An exposed β-strand edge beside a helix asks two things of a binder: backbone hydrogen bonds to satisfy the strand, and side chains that suit the mixed hydrophobic and charged surface next to it. That was the problem posed by this site on a Bet v I/Major latex protein domain-containing protein from Myrtoideae.

Target sequence: MAVRGKLEVEVDLKSSADQFYGFFRSTPHHLPNACTDVHAGEILEGEWHSEGSIRKWTFSVEGKKETFKEKIQFDDQNKIVAHVGIEGELFNFYKSYKAILQAVHKDGGPDVVKVIIEYEKLNESMPHPVNYLDVTVNMTKDIDAHLVKA

Starting minibinder, 63 residues: MSEELRKFIRELEASFARIVERAGGGALKMVFTFENLEPDPETGERRKVKRTIITFEQPRQKN

In silico complex, binder last:
Amino acid sequence: MAVRGKLEVEVDLKSSADQFYGFFRSTPHHLPNACTDVHAGEILEGEWHSEGSIRKWTFSVEGKKETFKEKIQFDDQNKIVAHVGIEGELFNFYKSYKAILQAVHKDGGPDVVKVIIEYEKLNESMPHPVNYLDVTVNMTKDIDAHLVKA
Amino acid sequence: MSEELRKFIRELEASFARIVERAGGGALKMVFTFENLEPDPETGERRKVKRTIITFEQPRQKN
């Protein structure tokens, strides 16, 4: 039963690892302004930049509007932000879902972001979250462009 | 190779192609890892993890 998986892609940054990670620590509520596919964000518990806070996003995937409620986790030392899924249309397919972004400094080249989706499907017939990976990568590129422009 | 796995690989290839287009010529690597649970034929209903890794790479492009 092949229901547990991980999709990972590494993407070059035009900004820096510190700038990219800093977006999530300082101004994550700017995401709808930075990203074409993200339409709204709402803080539900805690504060936007606080460990364990809960927020809800409205976004588009394959031209269809969805919501995603998440609990945020930070690892400042490794520049990891984890978006731990709580509710959303994607839970029609997945028992668990986590989107992880890690900004990584590179000597001798551009800094990068590792975009990681870890998930468990409800059963073998459910699709792998390739469409959500696409959206997450688009979001990463949009944030990067936003940071360079500012 | 099963038909299901072949179809999935084509879906990943399509996704990778879209991501490469958005990246604008940067180096890209995409890795898919999934775990299979199988009964142990010797001990009955034991779970056995089988890991499959699929990797797509594109080196940095020059203009």

All structures and binding effects described here were computed, and none was measured. In the starting model, the binder's first strand paired with the target's edge, joining binder Lys29, Val31, Thr33 and Glu35 to target Glu10, Glu8, Lys6 and Arg4. The binder's first helix lay along the target from His128 to Asn138. Each step made a substitution in the best design so far, the parent, and was judged against it.

Phe32→Arg, in the binder's first strand, gave a poorer predicted binder. The phenyl ring had rested against target Leu7, whereas the arginine variant could not be placed with confidence. A long, charged side chain probably suited this hydrophobic spot badly, though there was no reliable geometry to show how.

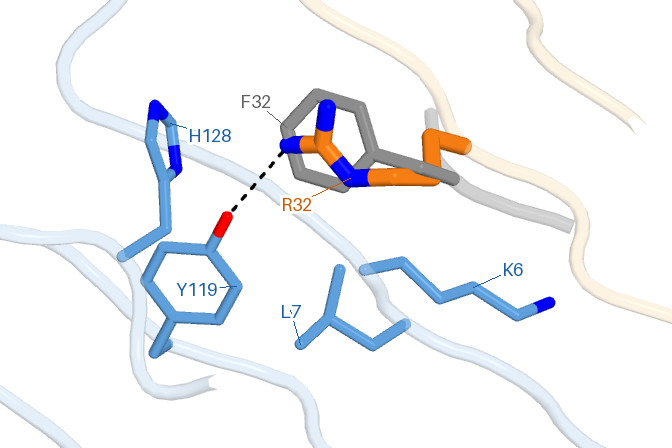
Phe32→Arg, with the old side chain in gray, the new one in orange, and target Lys6, Leu7, Tyr119 and His128 in blue. Dashes in these pictures mark polar contacts in a single prediction; the text follows the consensus of the predictions, so the two can differ.

Phe32→Tyr left predicted binding about the same. Tyrosine kept the contact with target Leu7, reached Lys6, and hydrogen-bonded to Tyr119 and His128. Elsewhere, binder Ile19 met target Val9 and binder Phe34 met target Val3. The added hydrogen bonds may only have repaid the cost of taking polar groups out of water, and the parent kept phenylalanine.

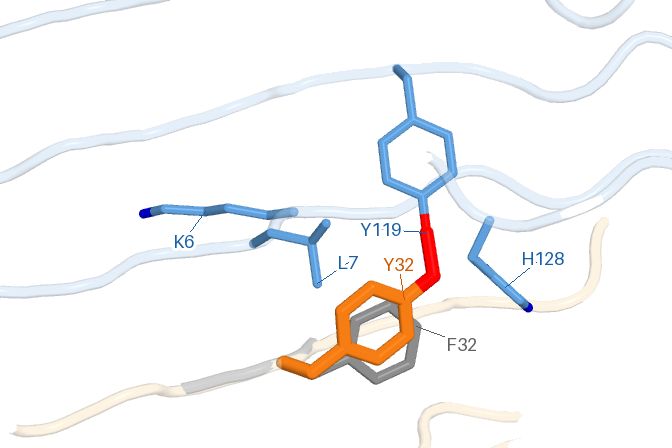
Phe32→Tyr beside target Lys6, Leu7, Tyr119 and His128.

Phe34→Val, farther along the strand, produced a far better predicted binder and became the parent. The phenylalanine had only grazed target Arg4 and Gly5, and valine was in similarly light contact with those residues, Val3 and His128. Binder Arg46 also came near the like-charged target Arg4, so the contacts did not explain the gain. A compact, β-branched residue favors strand geometry and may have fitted more easily than a bulky ring.

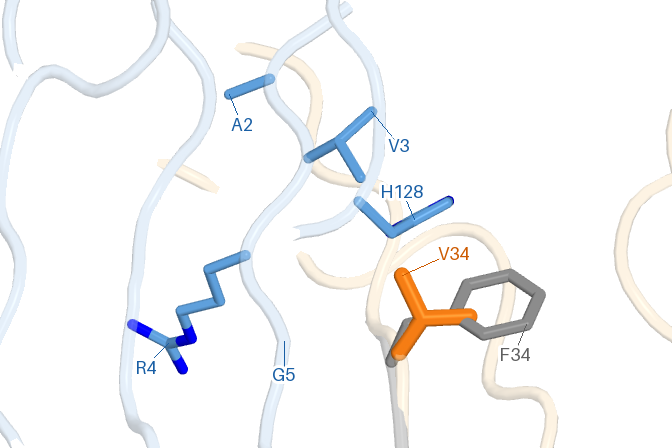
Phe34→Val with target Ala2, Val3, Arg4, Gly5 and His128.

With Leu37→Gln, the design was a poorer predicted binder, and leucine stayed. Near the end of the first strand, it had made a backbone hydrogen bond with target Ala2 and lain against Ala2 and Arg4. Glutamine only brushed these residues and Met1, the backbone bond disappeared, and binder Asn36 lost target Met1. Binder Arg46 moved clear of target Arg4 and Lys95, but that relief apparently could not offset a frayed strand pairing.

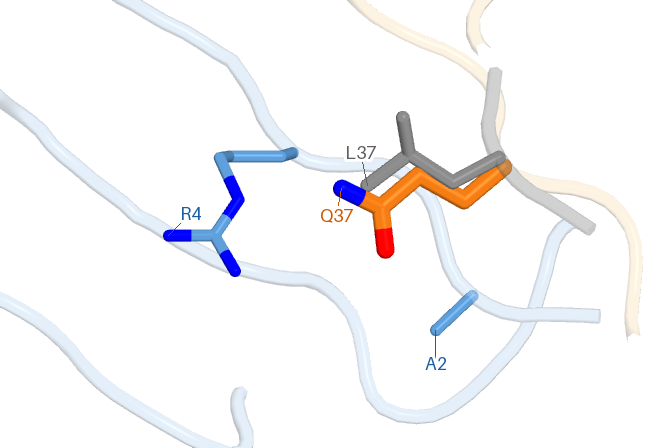
Leu37→Gln next to target Ala2 and Arg4.

Phe32→Ala made a far better predicted binder and was carried forward with Val34. The ring had contacted target Leu7 and His128, while alanine scarcely reached Lys6 and Leu7. In exchange, binder Phe8 gained target Leu7 and binder Val34 settled against target His128. Removing the ring seemed to let its neighbors close in, an opportunity that the large arginine and tyrosine would not have offered.

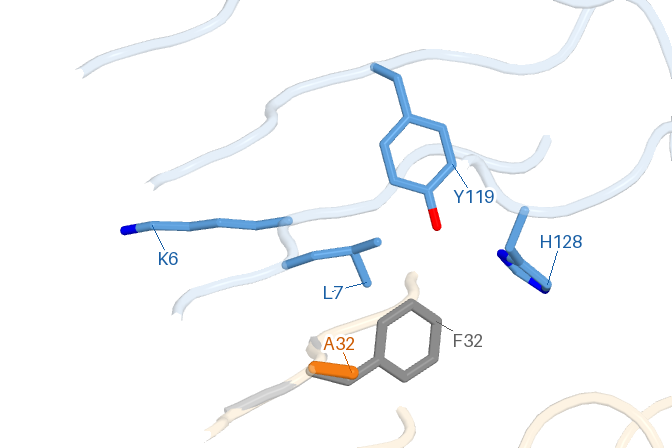
Phe32→Ala among target Lys6, Leu7, Tyr119 and His128.

Lys29→Arg made no appreciable difference to predicted binding and was not kept. Both residues bonded to target Glu10 through the backbone, an interaction that either basic side chain could leave intact.

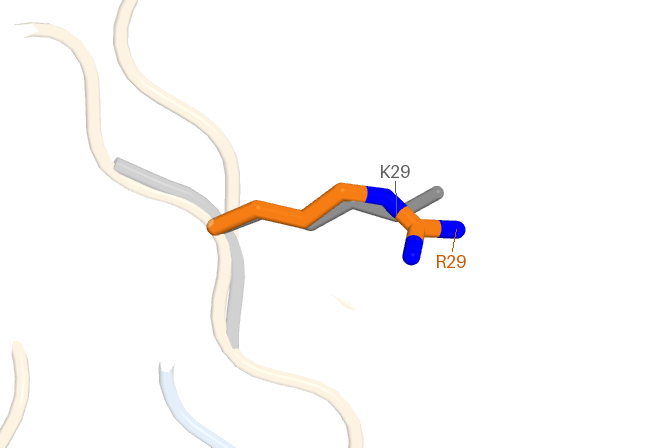
Lys29→Arg, with no target residue close enough to be drawn.

Ala32→Asp yielded a far poorer predicted binder. Where alanine had made little contact, aspartate hydrogen-bonded to target Tyr119 and His128 and formed a salt bridge with Lys121, and the pose shifted. Binder Phe16 gained target Val130 and binder Ile19 gained target Leu133 and Asp134, but binder Phe8 lost target Leu7 and Val130, and binder Glu11 also left Val130. The new bonds probably did not pay for desolvating a carboxylate and disturbing the helix packing. Charges of both signs had now fared badly here, and alanine remained.

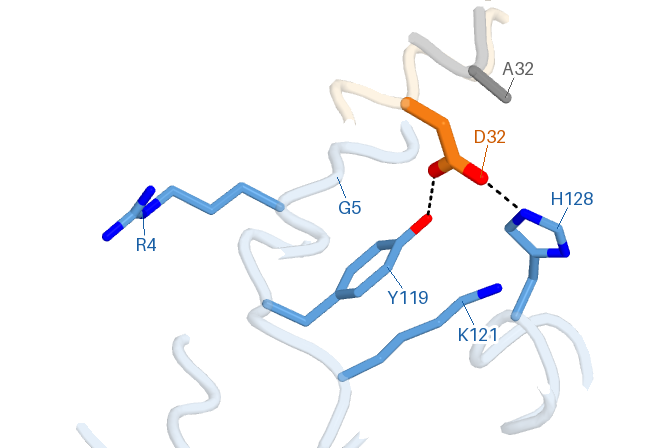
Ala32→Asp, with the old binder laid onto the new pose, near target Arg4, Gly5, Tyr119, Lys121 and His128.

In the first helix, Glu11→Ala gave a comparable predicted binder, so the parent stood. Alanine lay against target Val130 as glutamate had, suggesting that this contact did not need the carboxylate.

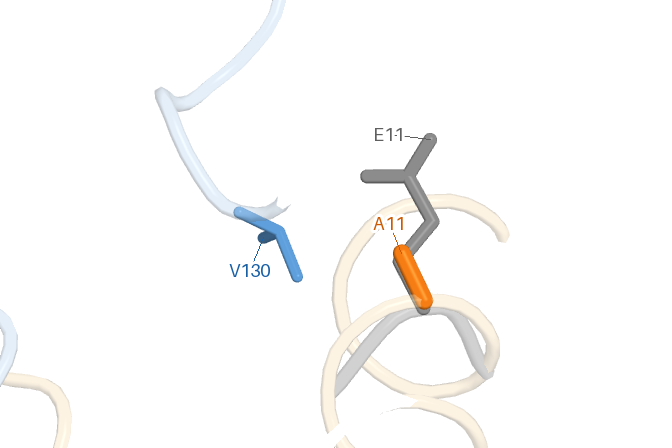
Glu11→Ala beside target Val130.

Glu38→Lys, at the end of the first strand, was neutral for predicted binding and was set aside. Glutamate had leaned on target Met1, which lysine only skimmed. Neither that contact nor the sign of the charge appeared to matter much.

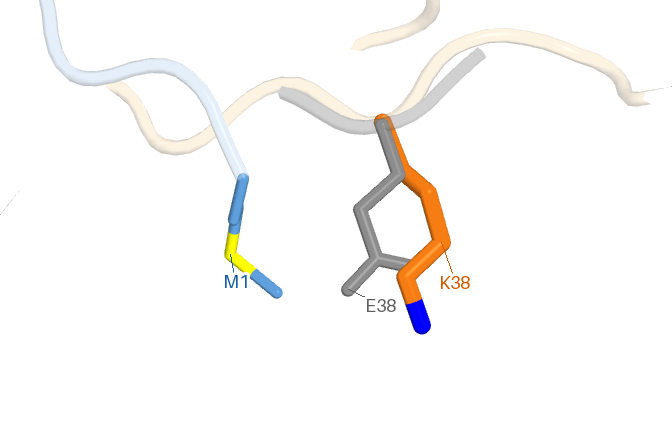
Glu38→Lys near target Met1.

Val49→Ile, in the second strand, left predicted binding level with the parent. Both branched hydrophobic residues contacted target Met1, and binder Arg46 drew away from the like-charged target Lys95 without evident benefit. Valine was retained.

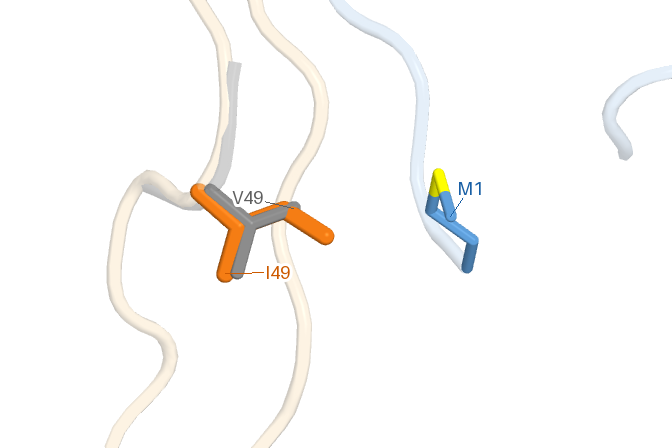
Val49→Ile with target Met1.

After Asn36→Glu, predicted binding was essentially unchanged, and the parent kept asparagine. This first-strand position rested against target Met1 either way, and the added charge found no salt-bridge partner.

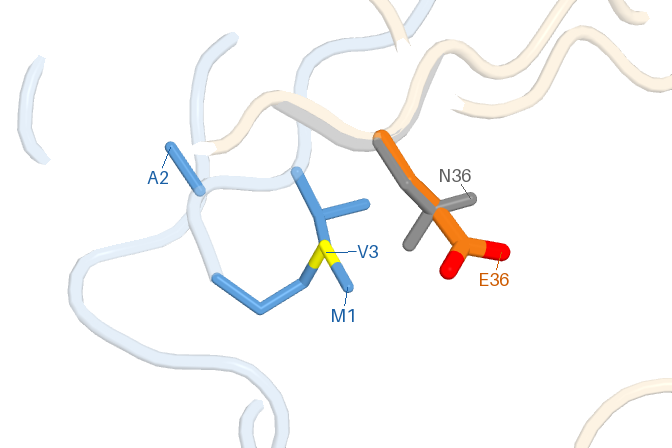
Asn36→Glu alongside target Met1, Ala2 and Val3.

Leu12→Gln, in the first helix, resulted in a poorer predicted binder and was dropped. Leucine had been in only marginal contact with target Leu7 and Val130, as was glutamine, which also grazed His128. Binder Ser15, Ile19 and Arg22 gained packing on target Val130, Leu133 and Asn138, respectively, but binder Phe8 lost target Leu7 and Val130. Leucine may have supported that hydrophobic cluster in a way that a polar amide could not.

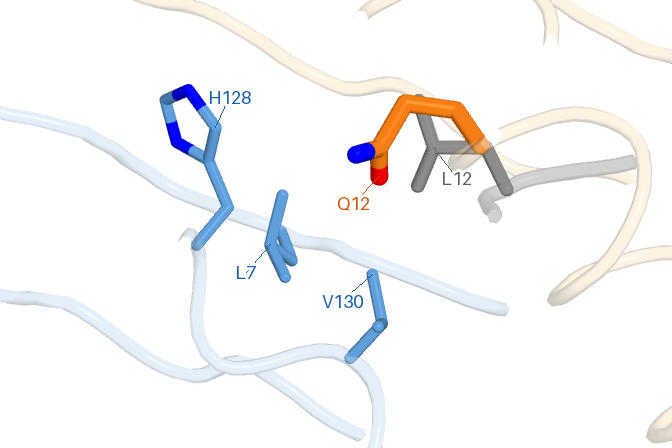
Leu12→Gln with target Leu7, His128 and Val130.

Ala27→His, in the loop before the first strand, gave an equivalent predicted binder and was not adopted. Alanine had sat at the fringe of target Glu10 and Asp12, while histidine hydrogen-bonded to Asp12. That bond came from the binder's backbone, so it did not necessarily require the imidazole.

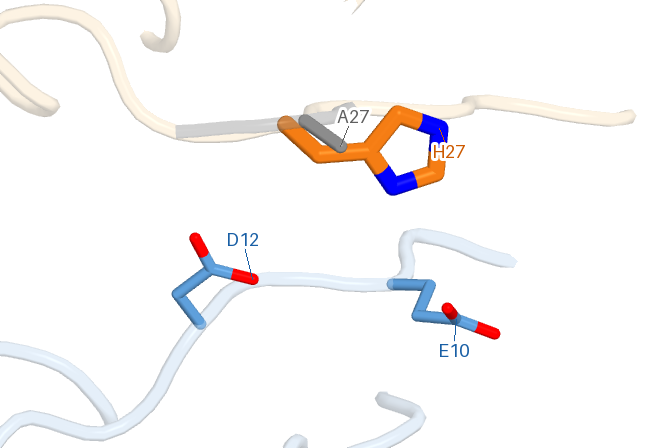
Ala27→His near target Glu10 and Asp12.

Asn36→Val also left predicted binding where it was, and the parent stood. Valine contacted target Met1 just as asparagine and glutamate had, so this position seemed indifferent to polarity.

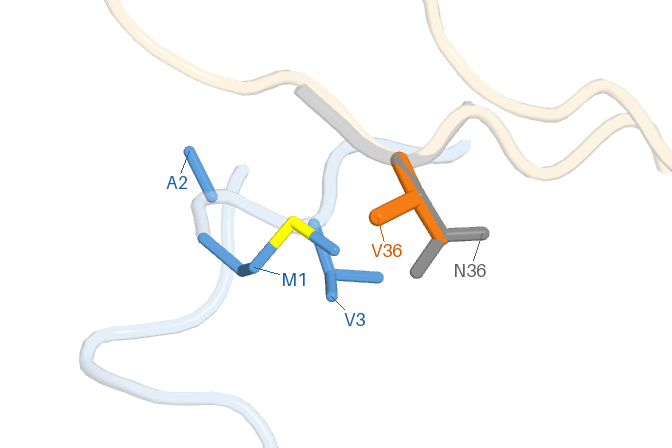
Asn36→Val alongside target Met1, Ala2 and Val3.

Leu28→Val, at the start of the first strand, gave a better predicted binder and joined Ala32 and Val34 in the parent. Both side chains lay against target Val11. Binder Arg46 moved away from target Lys95, but the same change had accompanied Val49→Ile without benefit. The contacts therefore left the gain unexplained, although valine's preference for strands may have steadied the pairing.

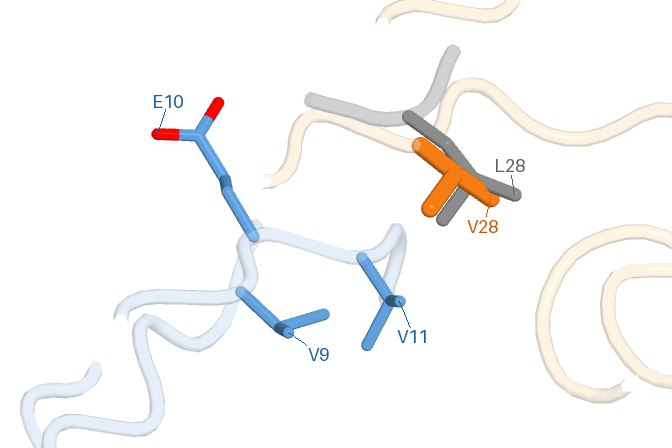
Leu28→Val opposite target Val9, Glu10 and Val11.

Phe8→Leu, in the first helix, was about as good a predicted binder as the new parent and was not carried forward. The ring had touched target Leu7, His128 and Val130, whereas leucine kept only His128, and binder Arg46 again approached target Lys95. This tolerance suggested that lost Phe8 contacts alone did not account for the results with Asp32 and Gln12.

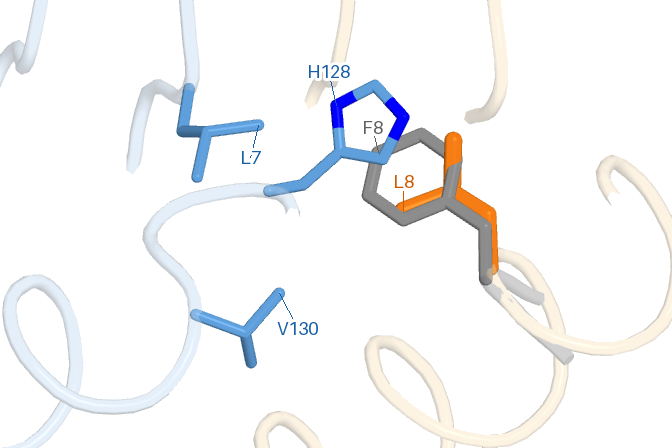
Phe8→Leu with target Leu7, His128 and Val130.

Phe8→Tyr brought no real change in predicted binding, and phenylalanine stayed. Tyrosine held target His128 and Val130 but not Leu7, while binder Glu11 lost target Val130 and binder Val49 lost target Met1. All the residues tried here shared the His128 contact, which may have been sufficient.

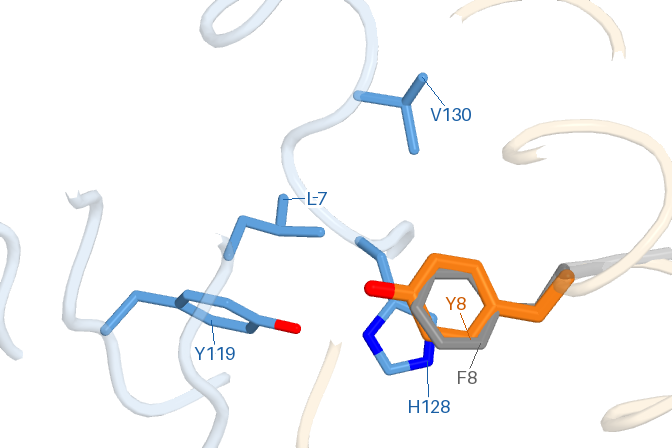
Phe8→Tyr with target Leu7, Tyr119, His128 and Val130.

The best design overall carried Leu28→Val/Phe32→Ala/Phe34→Val. It was a far better predicted binder than the start, with a confidently modelled interface.

Final sequence: MSEELRKFIRELEASFARIVERAGGGAVKMVATVENLEPDPETGERRKVKRTIITFEQPRQKN

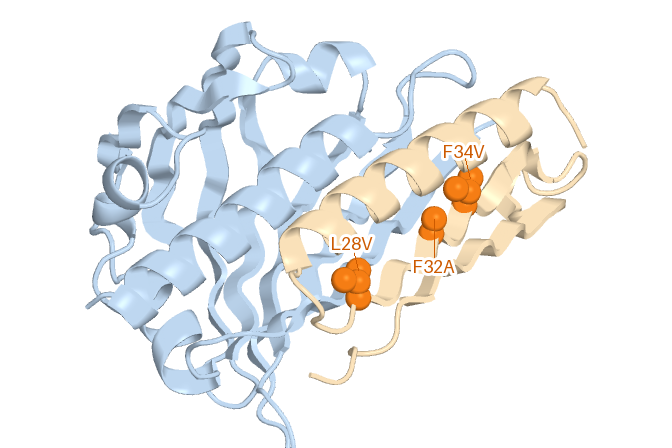
The whole final complex, with the target in pale blue, the binder in pale orange, and side chains that differ from the start as orange spheres.

The predictions favored a binder that paired along the target's edge strand from Ala2 to Glu10, using the backbone of binder positions 29, 31, 33, 35 and 37. Compact nonpolar side chains did best at several positions in between: valine at 28 against target Val11, alanine at 32 near target Leu7, and valine at 34 against target His128. On the binder's helix, position 8 accepted an aromatic ring or leucine, and Ile19 covered target Val9 and Val137. Polar contacts, present in the model but not tested by substitution, linked binder Ser15 and Arg18 to target Asp134, binder Arg22 to target Asn138 and Asp142, and binder Glu35, Arg46 and Arg60 to target Arg4, Glu120 and Asp12, respectively.

Binder positions 11, 27, 29, 36, 38 and 49 tolerated the substitutions tried. The predictions disfavored bulky rings at 32 and 34, either charge at 32, and glutamine in place of leucine at 12 or 37. On this target, they rewarded a close, uncrowded strand pairing more than added side-chain hydrogen bonds.